Q: The target is a DNA alkylation repair enzyme from Listeriaceae: MKDIQALFRANRSLEEAGPMEAYMKNQFTFLGIKAGKRKKLLAEFIKENGAPTDLLDYVIVLFKEEEREFQHVAIDLLSRYGKEQPREAIQVYEKLIVTKSWWDTVDGLAGTIISNHFKLYPDLIPTYNEAWINGENIWLARTAILFQLKYKEQTDTELLFSNCEKWLGSKEFFIQKAIGWALRQYAKVDSDAVHVFVNTHPLAPLSRREALKHIGDT

The starting binder is a nanobody, numbered sequentially rather than by an antibody scheme: EVQLVESGGGLVQPGGSLRLSCAASRFFFQIMDMYWVRQAPGKGLEWVSEINWLTDSTKYPDSVKGRFTISRDNAKNTLYLQMNSLRPEDTAVYYCAADVGYLAALAGGGRIYRGQGTLVTVSS

Predicted starting complex, target first:
């Protein structure tokens, strides 16, 4: 695979980088390439060079790069080609969730990459969900709460509610927000179940408000 | 499953040099923090060097700093320890080790994987 890093660095914008860095609380350096242009550049690169061989090696390299857009590119690549990866790729995905962690990378990993991988290999769910929900890393816990976001009627409701219950006492903003988000999405499938859950458990105000956003408080 | 196999040990005179290798299975090597530890006869384990998977930064205790160099070759899934200016007190079984951290499937039995070791003897 040819050097995508050179292509992206040739398109850097100092003017755009500053506001993007500020938006992420100055935790990361940016080239200044917004999501629309990032996806266009990636598509042009693939059209010219083909899909990367050794995808997991490639995305690991991109996660090591200083500039944040390369972590976003890694997630874009995993979203597009991750379904071709072996069962053991979960070990790489887990490591990426805890590497340079913030909502911008973790939510893509959880909502698409882990979600798709668990659909392909559902027997992995008990081991990894148990480790993540009972551990101390909030980004792995957030992933356990969020990986069913797109499952709709195929949501394992017992697991979803059990994961939320485990973390109801958390004061972490990103956990409270994840609980609210997951319940809001599941309410599109079964609003009565979400009403029962919210009314029989001590949700943080943020979690409750988000969960009920589209179905109302009753 | 992570597997670690050390090699390159042997007999060497004081002041000599030796390079240890540790062959790891698969690309998962490249996402692990890697270590060399040693155990001298009748003693406990002593940390000898560390390399960070993300930044490649290295750390050493004062007892080996300046004499030992840890490095990794991710393309070959191999960890190295270059040992220079060897002393009799460096005599030990040397192990490579991996910290599996947050890897749920690998952490079930513990956080650290260790190979079976390679013996280094420094004597005249």
């Amino acid at each position: 695979m040819k050097d995508i890093q050179a292509l992206f660095r040739a398109n850097r914008s100092l003017e755009e980088a500053g506001p993007m860095e500020a938006y992420m609380k100055n935790q990361f350096t940016f080239l200044g390439i917004k999501a629309g242009k990032r996806k266009k550049l990636l598509a042009e690169f693939i059209k010219e060079n083909g899909a990367p061989t050794d995808l997991l090696d490639y995305v690991i390299v991109l996660f090591k790069e200083e500039e944040r857009e390369f972590q976003h590119v890694a997630i874009d690549l995993l979203s597009r080609y991750g379904k071709e990866q072996p069962r053991e790729a979960i070990q790489v995905y887990e490591k990426l969730i805890v590497t340079k962690s913030w909502w911008d990378t973790v939510d893509g990993l959880a909502g698409t990459i882990i979600s798709n991988h668990f659909k392909l290999y559902p027997d992995l769910i008990p081991t990894y969900n148990e480790a993540w929900i009972n551990g101390e890393n909030i980004w792995l816990a957030r992933t356990a709460i969020l990986f069913q976001l797109k499952y709709k009627e195929q949501t394992d409701t017992e697991l979803l509610f059990s994961n939320c219950e485990k973390w109801l006492g958390s004061k972490e903003f990103f956990i409270q927000k994840a609980i609210g988000w997951a319940l809001r999405q599941y309410a599109k499938v079964d609003s009565d179940a979400v009403h029962v859950f919210v009314n029989t458990h001590p949700l943080a105000p943020l979690s409750r408000r988000e969960a009920l956003k589209h179905i109302g408080d009753t | 499953e992570v597997q670690l196999v050390e090699s390159g040990g042997g007999l060497v005179q004081p002041g000599g040099s030796l390079r240890l290798s540790c062959a790891a299975s698969r690309f998962f090597f490249q996402i692990m923090d890697m270590y060399w530890v040693r155990q001298a006869p009748g003693k406990g384990l002593e940390w000898v060097s560390e390399i960070n998977w993300l930044t490649d930064s290295t750390k050493y205790p004062d007892s080996v700093k300046g004499r030992f160099t840890i490095s990794r070759d991710n393309a070959k899934n191999t960890l190295y320890l270059q040992m220079n200016s060897l002393r009799p007190e460096d005599t030990a079984v040397y192990y490579c080790a991996a910290d599996v951290g947050y890897l749920a499937a690998l952490a079930g039995g513990g956080r650290i994987y260790r190979g079976q070791g390679t013996l280094v003897t420094v004597s005249s």

A: All structures and effects here come from computational prediction, with no binding measured.

Q: Does the binder variant I31->P/L54->I increase binding, decrease it, or leave it unchanged?

A: Predicted binding decreases sharply. In the starting design, I31 in CDR1 rests against target I60, V92 and K95, with a backbone hydrogen bond to K95. L54 in CDR2 meets target K64, T99 and K100. The variant cannot be placed reliably. Proline may distort CDR1, but either replacement could be responsible. The starting design remains the baseline.

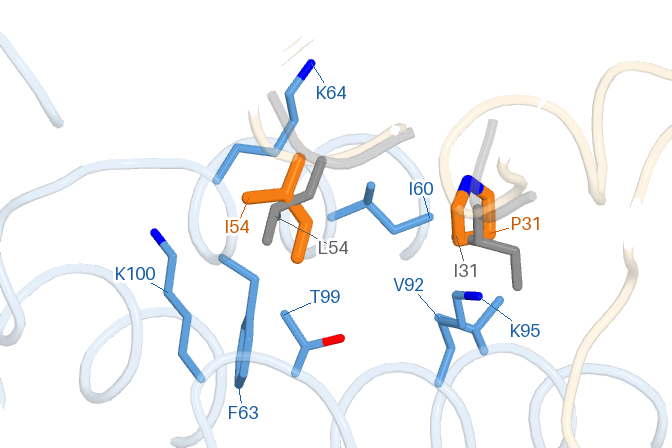
I31->P/L54->I near target I60, K64, K95 and T99, with old side chains gray, new ones orange and target residues blue. The close-ups each come from a single predicted structure, whose polar contacts are dashed; the text goes by what most predictions agree on, which may be fewer bonds.

Q: Is W53->Y/L54->N/L103->V/A105->G harmful or helpful?

A: Very harmful, the prediction suggests. Binder W53 and L54 originally cover the patch around target K64 and T99, while L103 and A105 in CDR3 touch target Q91 and Y128, respectively. Shrinking these side chains may remove too much nonpolar surface, though no dependable binding arrangement emerges to show it.

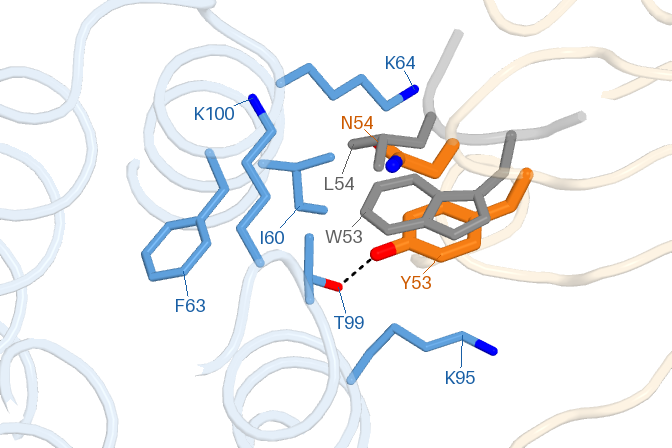
W53->Y/L54->N beside target K64, K95, T99 and K100.

Q: Is S57->T/A107->G likely to gain or lose affinity?

A: Likely neither; predicted affinity holds, and the baseline stays. Neither position touches the target consistently, before or after. Binder Y102 loses target V98, and binder L103 loses target Q91 and E94, so those contacts appear dispensable.

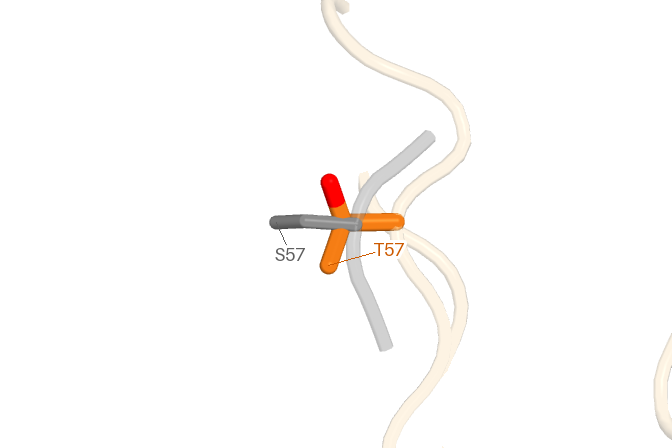
S57->T, with no target residue near enough to draw.

Q: How would you classify the effect of Q30->V/L103->Y on binding?

A: Decreased, as modelled. Valine at 30 still touches target I60 but cannot make glutamine's hydrogen bond to target D57. The bulkier tyrosine at 103 loses target Q91 and the backbone hydrogen bond to target E94, which it now only grazes. The binder shifts and sheds other contacts, perhaps because the ring fits poorly.

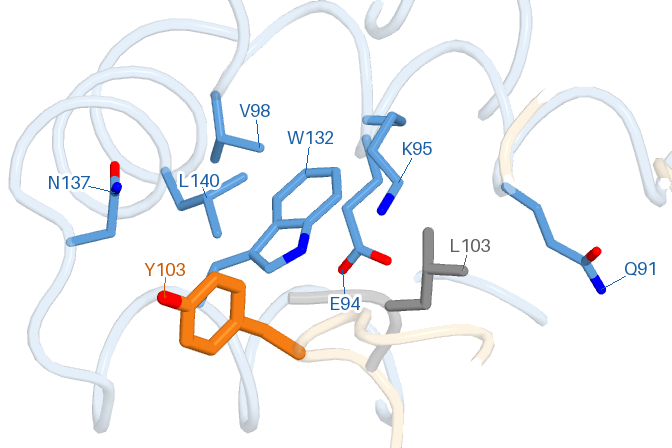
L103->Y among target Q91, E94, K95 and V98.

Q: Does F28->I/A105->G harm or help?

A: Neither, going by the prediction, so it is not kept. F28 in CDR1 lies against target E88, Q91 and V92, whereas isoleucine just brushes Q91. Glycine at 105 lacks the methyl group that met target Y128, and only skims it and target E94. The contacts do not explain why these losses cost so little.

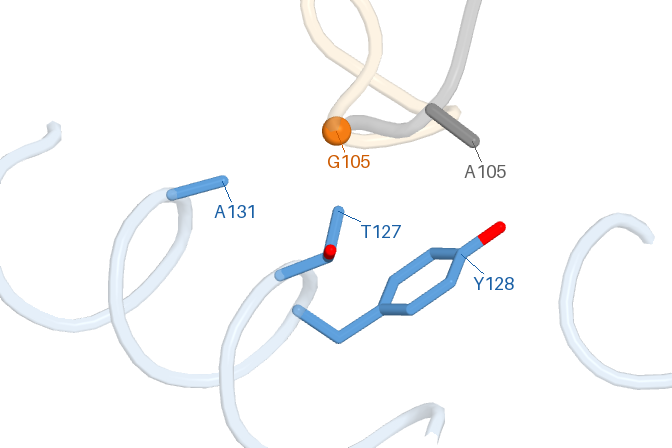
A105->G near target T127, Y128 and A131.

Q: Would F27->N/F28->M/Y102->F/A104->Y gain or lose affinity?

A: It is predicted to lose a great deal. In the baseline, F27 covers target L56, F28 lies by target V92, and Y102 reaches target V98 and L140. The small A104 sits against target Y128, with a backbone hydrogen bond to target E94. Losing CDR1 rings or crowding position 104 could hurt, but the variant's placement is too uncertain to tell.

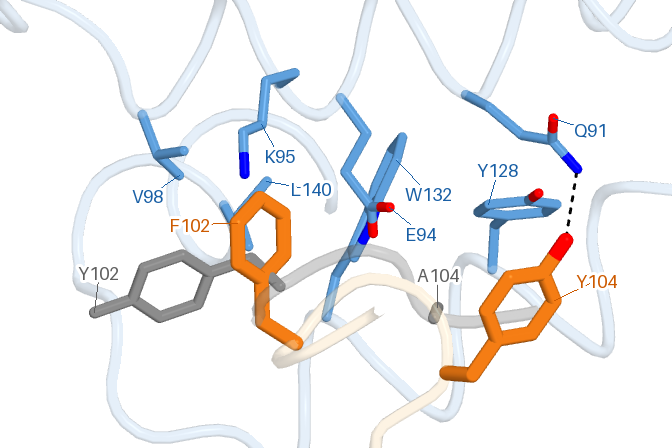
Y102->F/A104->Y near target E94, V98, Y128 and L140.

Q: Is binding increased, decreased or unchanged with Y102->T/A107->R?

A: Increased in the prediction, making this the baseline. Where tyrosine reached target V98 and L140, threonine nestles against target T127, Y128 and A131 and hydrogen bonds to target E94 through both backbone and side chain. Binder L106 also gains target T127 and Y128, though binder W53 and L103 lose their backbone hydrogen bonds. Position 107 still has no stable contact, so the short, polar threonine is the likelier cause.

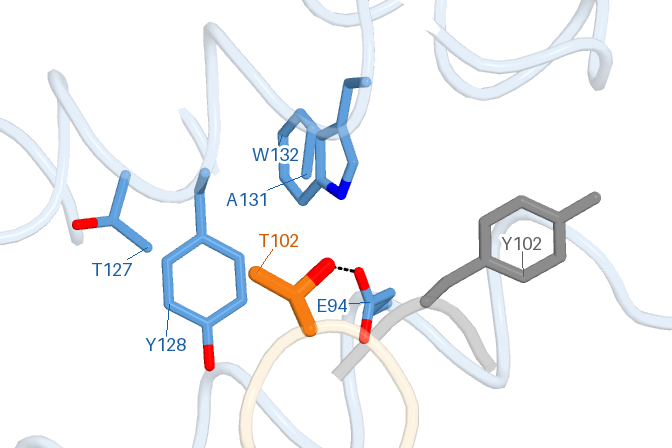
Y102->T by target E94, T127, Y128 and A131, with the old binder overlaid on the new pose.

Q: Is F28->I/T102->Y helpful or harmful?

A: Harmful, by the prediction. I28 gives up phenylalanine's hold on target L56, E88, Q91 and V92. Tyrosine at 102 trades the hydrogen bonds to target E94 for contact with target V98, N137 and L140. The binder moves, and a new salt bridge from its R26 to target D57 apparently cannot compensate.

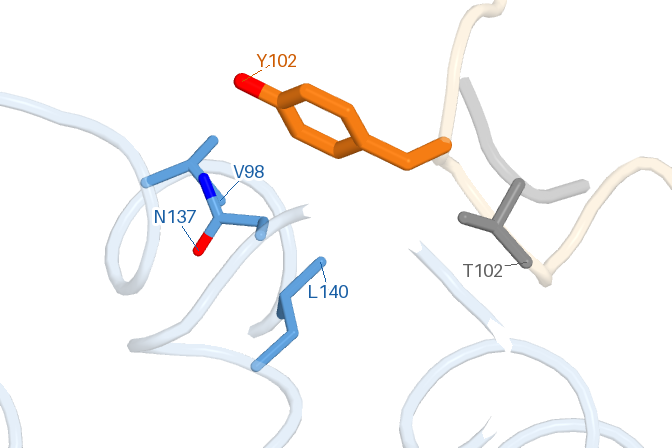
T102->Y by target V98, N137 and L140, with the old binder overlaid on the new pose.

Q: Should L54->S/L103->T gain or lose affinity?

A: A loss is expected. Serine at 54 scarcely reaches target K64, where leucine spanned K64, T99 and K100. Threonine at 103 exchanges contact with target Q91 for a hydrogen bond to target E94, but the binder shifts and its T102 loses both bonds to that glutamate. The new bond may come at the expense of better ones.

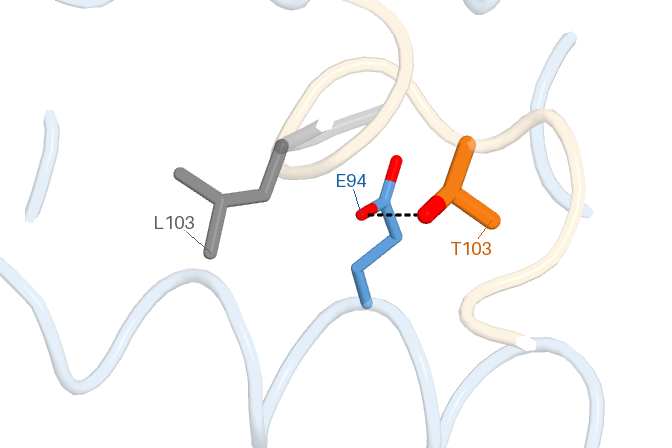
L103->T beside target E94, with the old binder superimposed on the new pose.

Q: What is the effect of T102->Y/R107->L on binding?

A: Computed binding decreases. Tyrosine again lies toward target V98, N137 and L140, touching target E94 without hydrogen bonding, and binder L106 loses target T127. Neither residue at 107 engages the target steadily, which points to the loss of threonine.

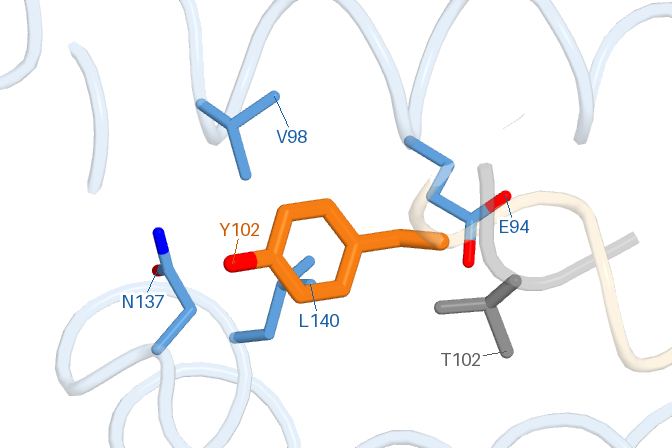
T102->Y near target E94, V98, N137 and L140, with the old binder superimposed on the new pose.

Q: Is F28->Y/Q30->M harmful or helpful?

A: Neither, it appears from the prediction, and the baseline stands. Tyrosine keeps phenylalanine's contacts with target L56, E88, Q91 and V92. Methionine lies along target D57 and I60 without glutamine's hydrogen bond, suggesting that bond is not essential.

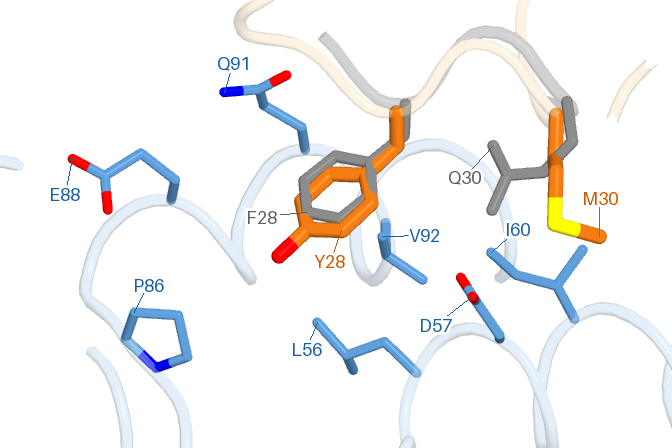
F28->Y/Q30->M against target L56, D57, I60, E88, Q91 and V92.

Q: Is F28->I/M32->A likely to gain or lose affinity?

A: It is predicted to gain, and becomes the baseline. I28 lets go of target L56 and E88, keeps target Q91 and V92, and adds a backbone hydrogen bond to Q91, which binder I31 now also touches. Position 32 has no lasting target contact either way. Since earlier variants with F28->I brought no gain, alanine may help CDR1 settle, though no variant tests it alone.

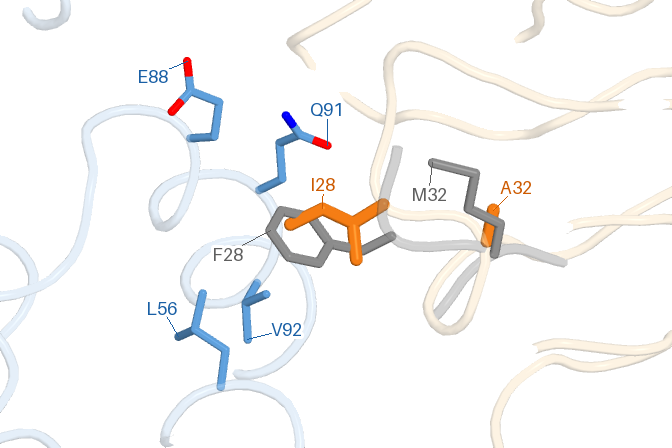
F28->I/M32->A with target L56, E88, Q91 and V92.

Q: Does N52->S/S57->I/A105->G/L106->F increase binding, decrease it, or leave it unchanged?

A: Modelled binding increases, and all four replacements join the baseline. Leucine at 106 touched target T127, while phenylalanine lies against target E130, perhaps along its nonpolar stem. Glycine at 105 drops a faint contact with target T127, and positions 52 and 57 still make no steady contact. The ring is a plausible contributor, but the credit cannot be divided.

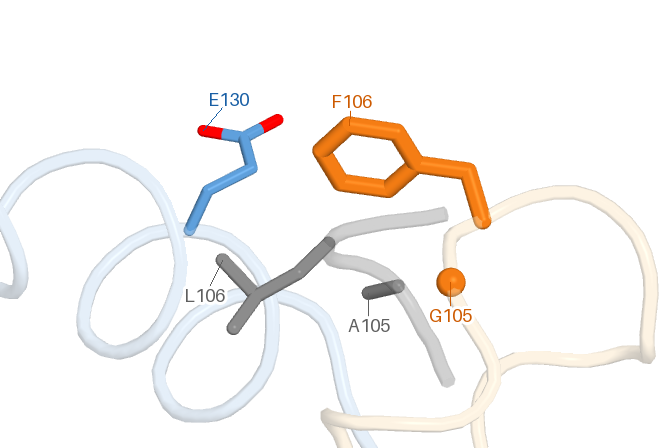
A105->G/L106->F near target E130, with the old binder overlaid on the new pose.

Q: Does I28->H/L54->N harm or help?

A: It does considerable harm in the prediction. Histidine touches target L56 and V92 but loses target Q91, backbone bond included. Asparagine hardly meets target K64 and loses target T99, and binder T102 slips off target T127. Both sites may prefer nonpolar side chains to these polar ones.

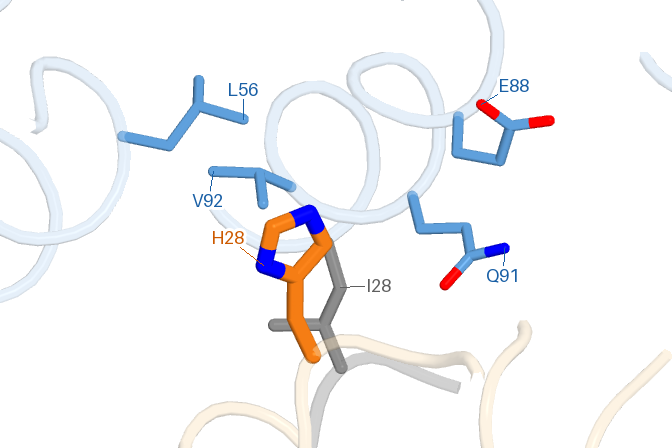
I28->H among target L56, E88, Q91 and V92.

Q: Would T58->A/T102->V gain or lose affinity?

A: A large loss is predicted. Valine is about threonine's size but lacks its hydroxyl. It keeps the backbone bond to target E94, yet loses the side-chain bond and the contacts with target T127, Y128 and A131. Position 58 has no stable contact before or after, so the hydroxyl probably matters most, although an indirect effect of T58->A remains possible.

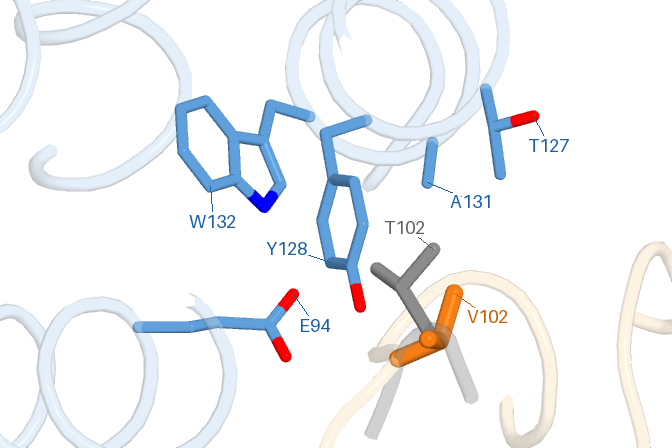
T102->V beside target E94, T127, Y128 and A131.

Q: Which design comes out best overall?

A: The one carrying F28->I/M32->A/N52->S/S57->I/Y102->T/A105->G/L106->F/A107->R, predicted to bind far better than the start: EVQLVESGGGLVQPGGSLRLSCAASRFIFQIADMYWVRQAPGKGLEWVSEISWLTDITKYPDSVKGRFTISRDNAKNTLYLQMNSLRPEDTAVYYCAADVGTLAGFRGGGRIYRGQGTLVTVSS

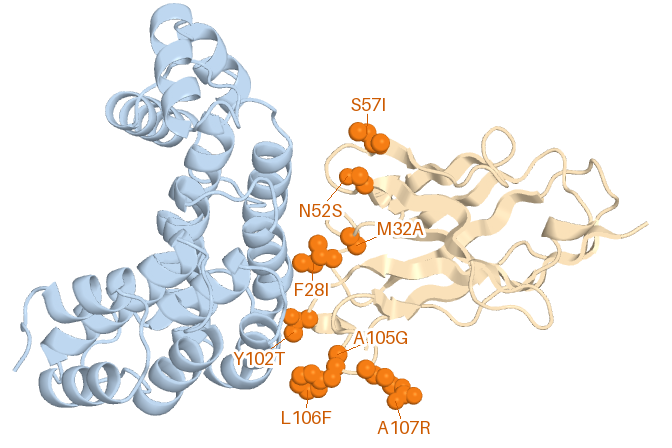
The final complex, with the target pale blue, the binder pale orange and side chains that differ from the start as orange spheres.

Q: What does this target want from a binder?

A: The predictions most clearly favor threonine at binder position 102, small enough to fit against target T127, Y128 and A131 while hydrogen bonding to target E94. Nearby, the best design has leucine at 103 on target Q91 and phenylalanine at 106 on target E130.

In CDR1, they favor nonpolar side chains at 28 and 31 around target Q91 and V92, with I28 accompanied by A32, and a long glutamine or methionine at 30 against target D57 and I60. In CDR2, they favor keeping the large, hydrophobic W53 and L54 over target K64 and T99.

They argue against exchanging T102 for tyrosine or valine. Variants with proline at 31, small polar residues at 54, or tyrosine at 103 or 104 also fare poorly, although each of those replacements comes with other changes.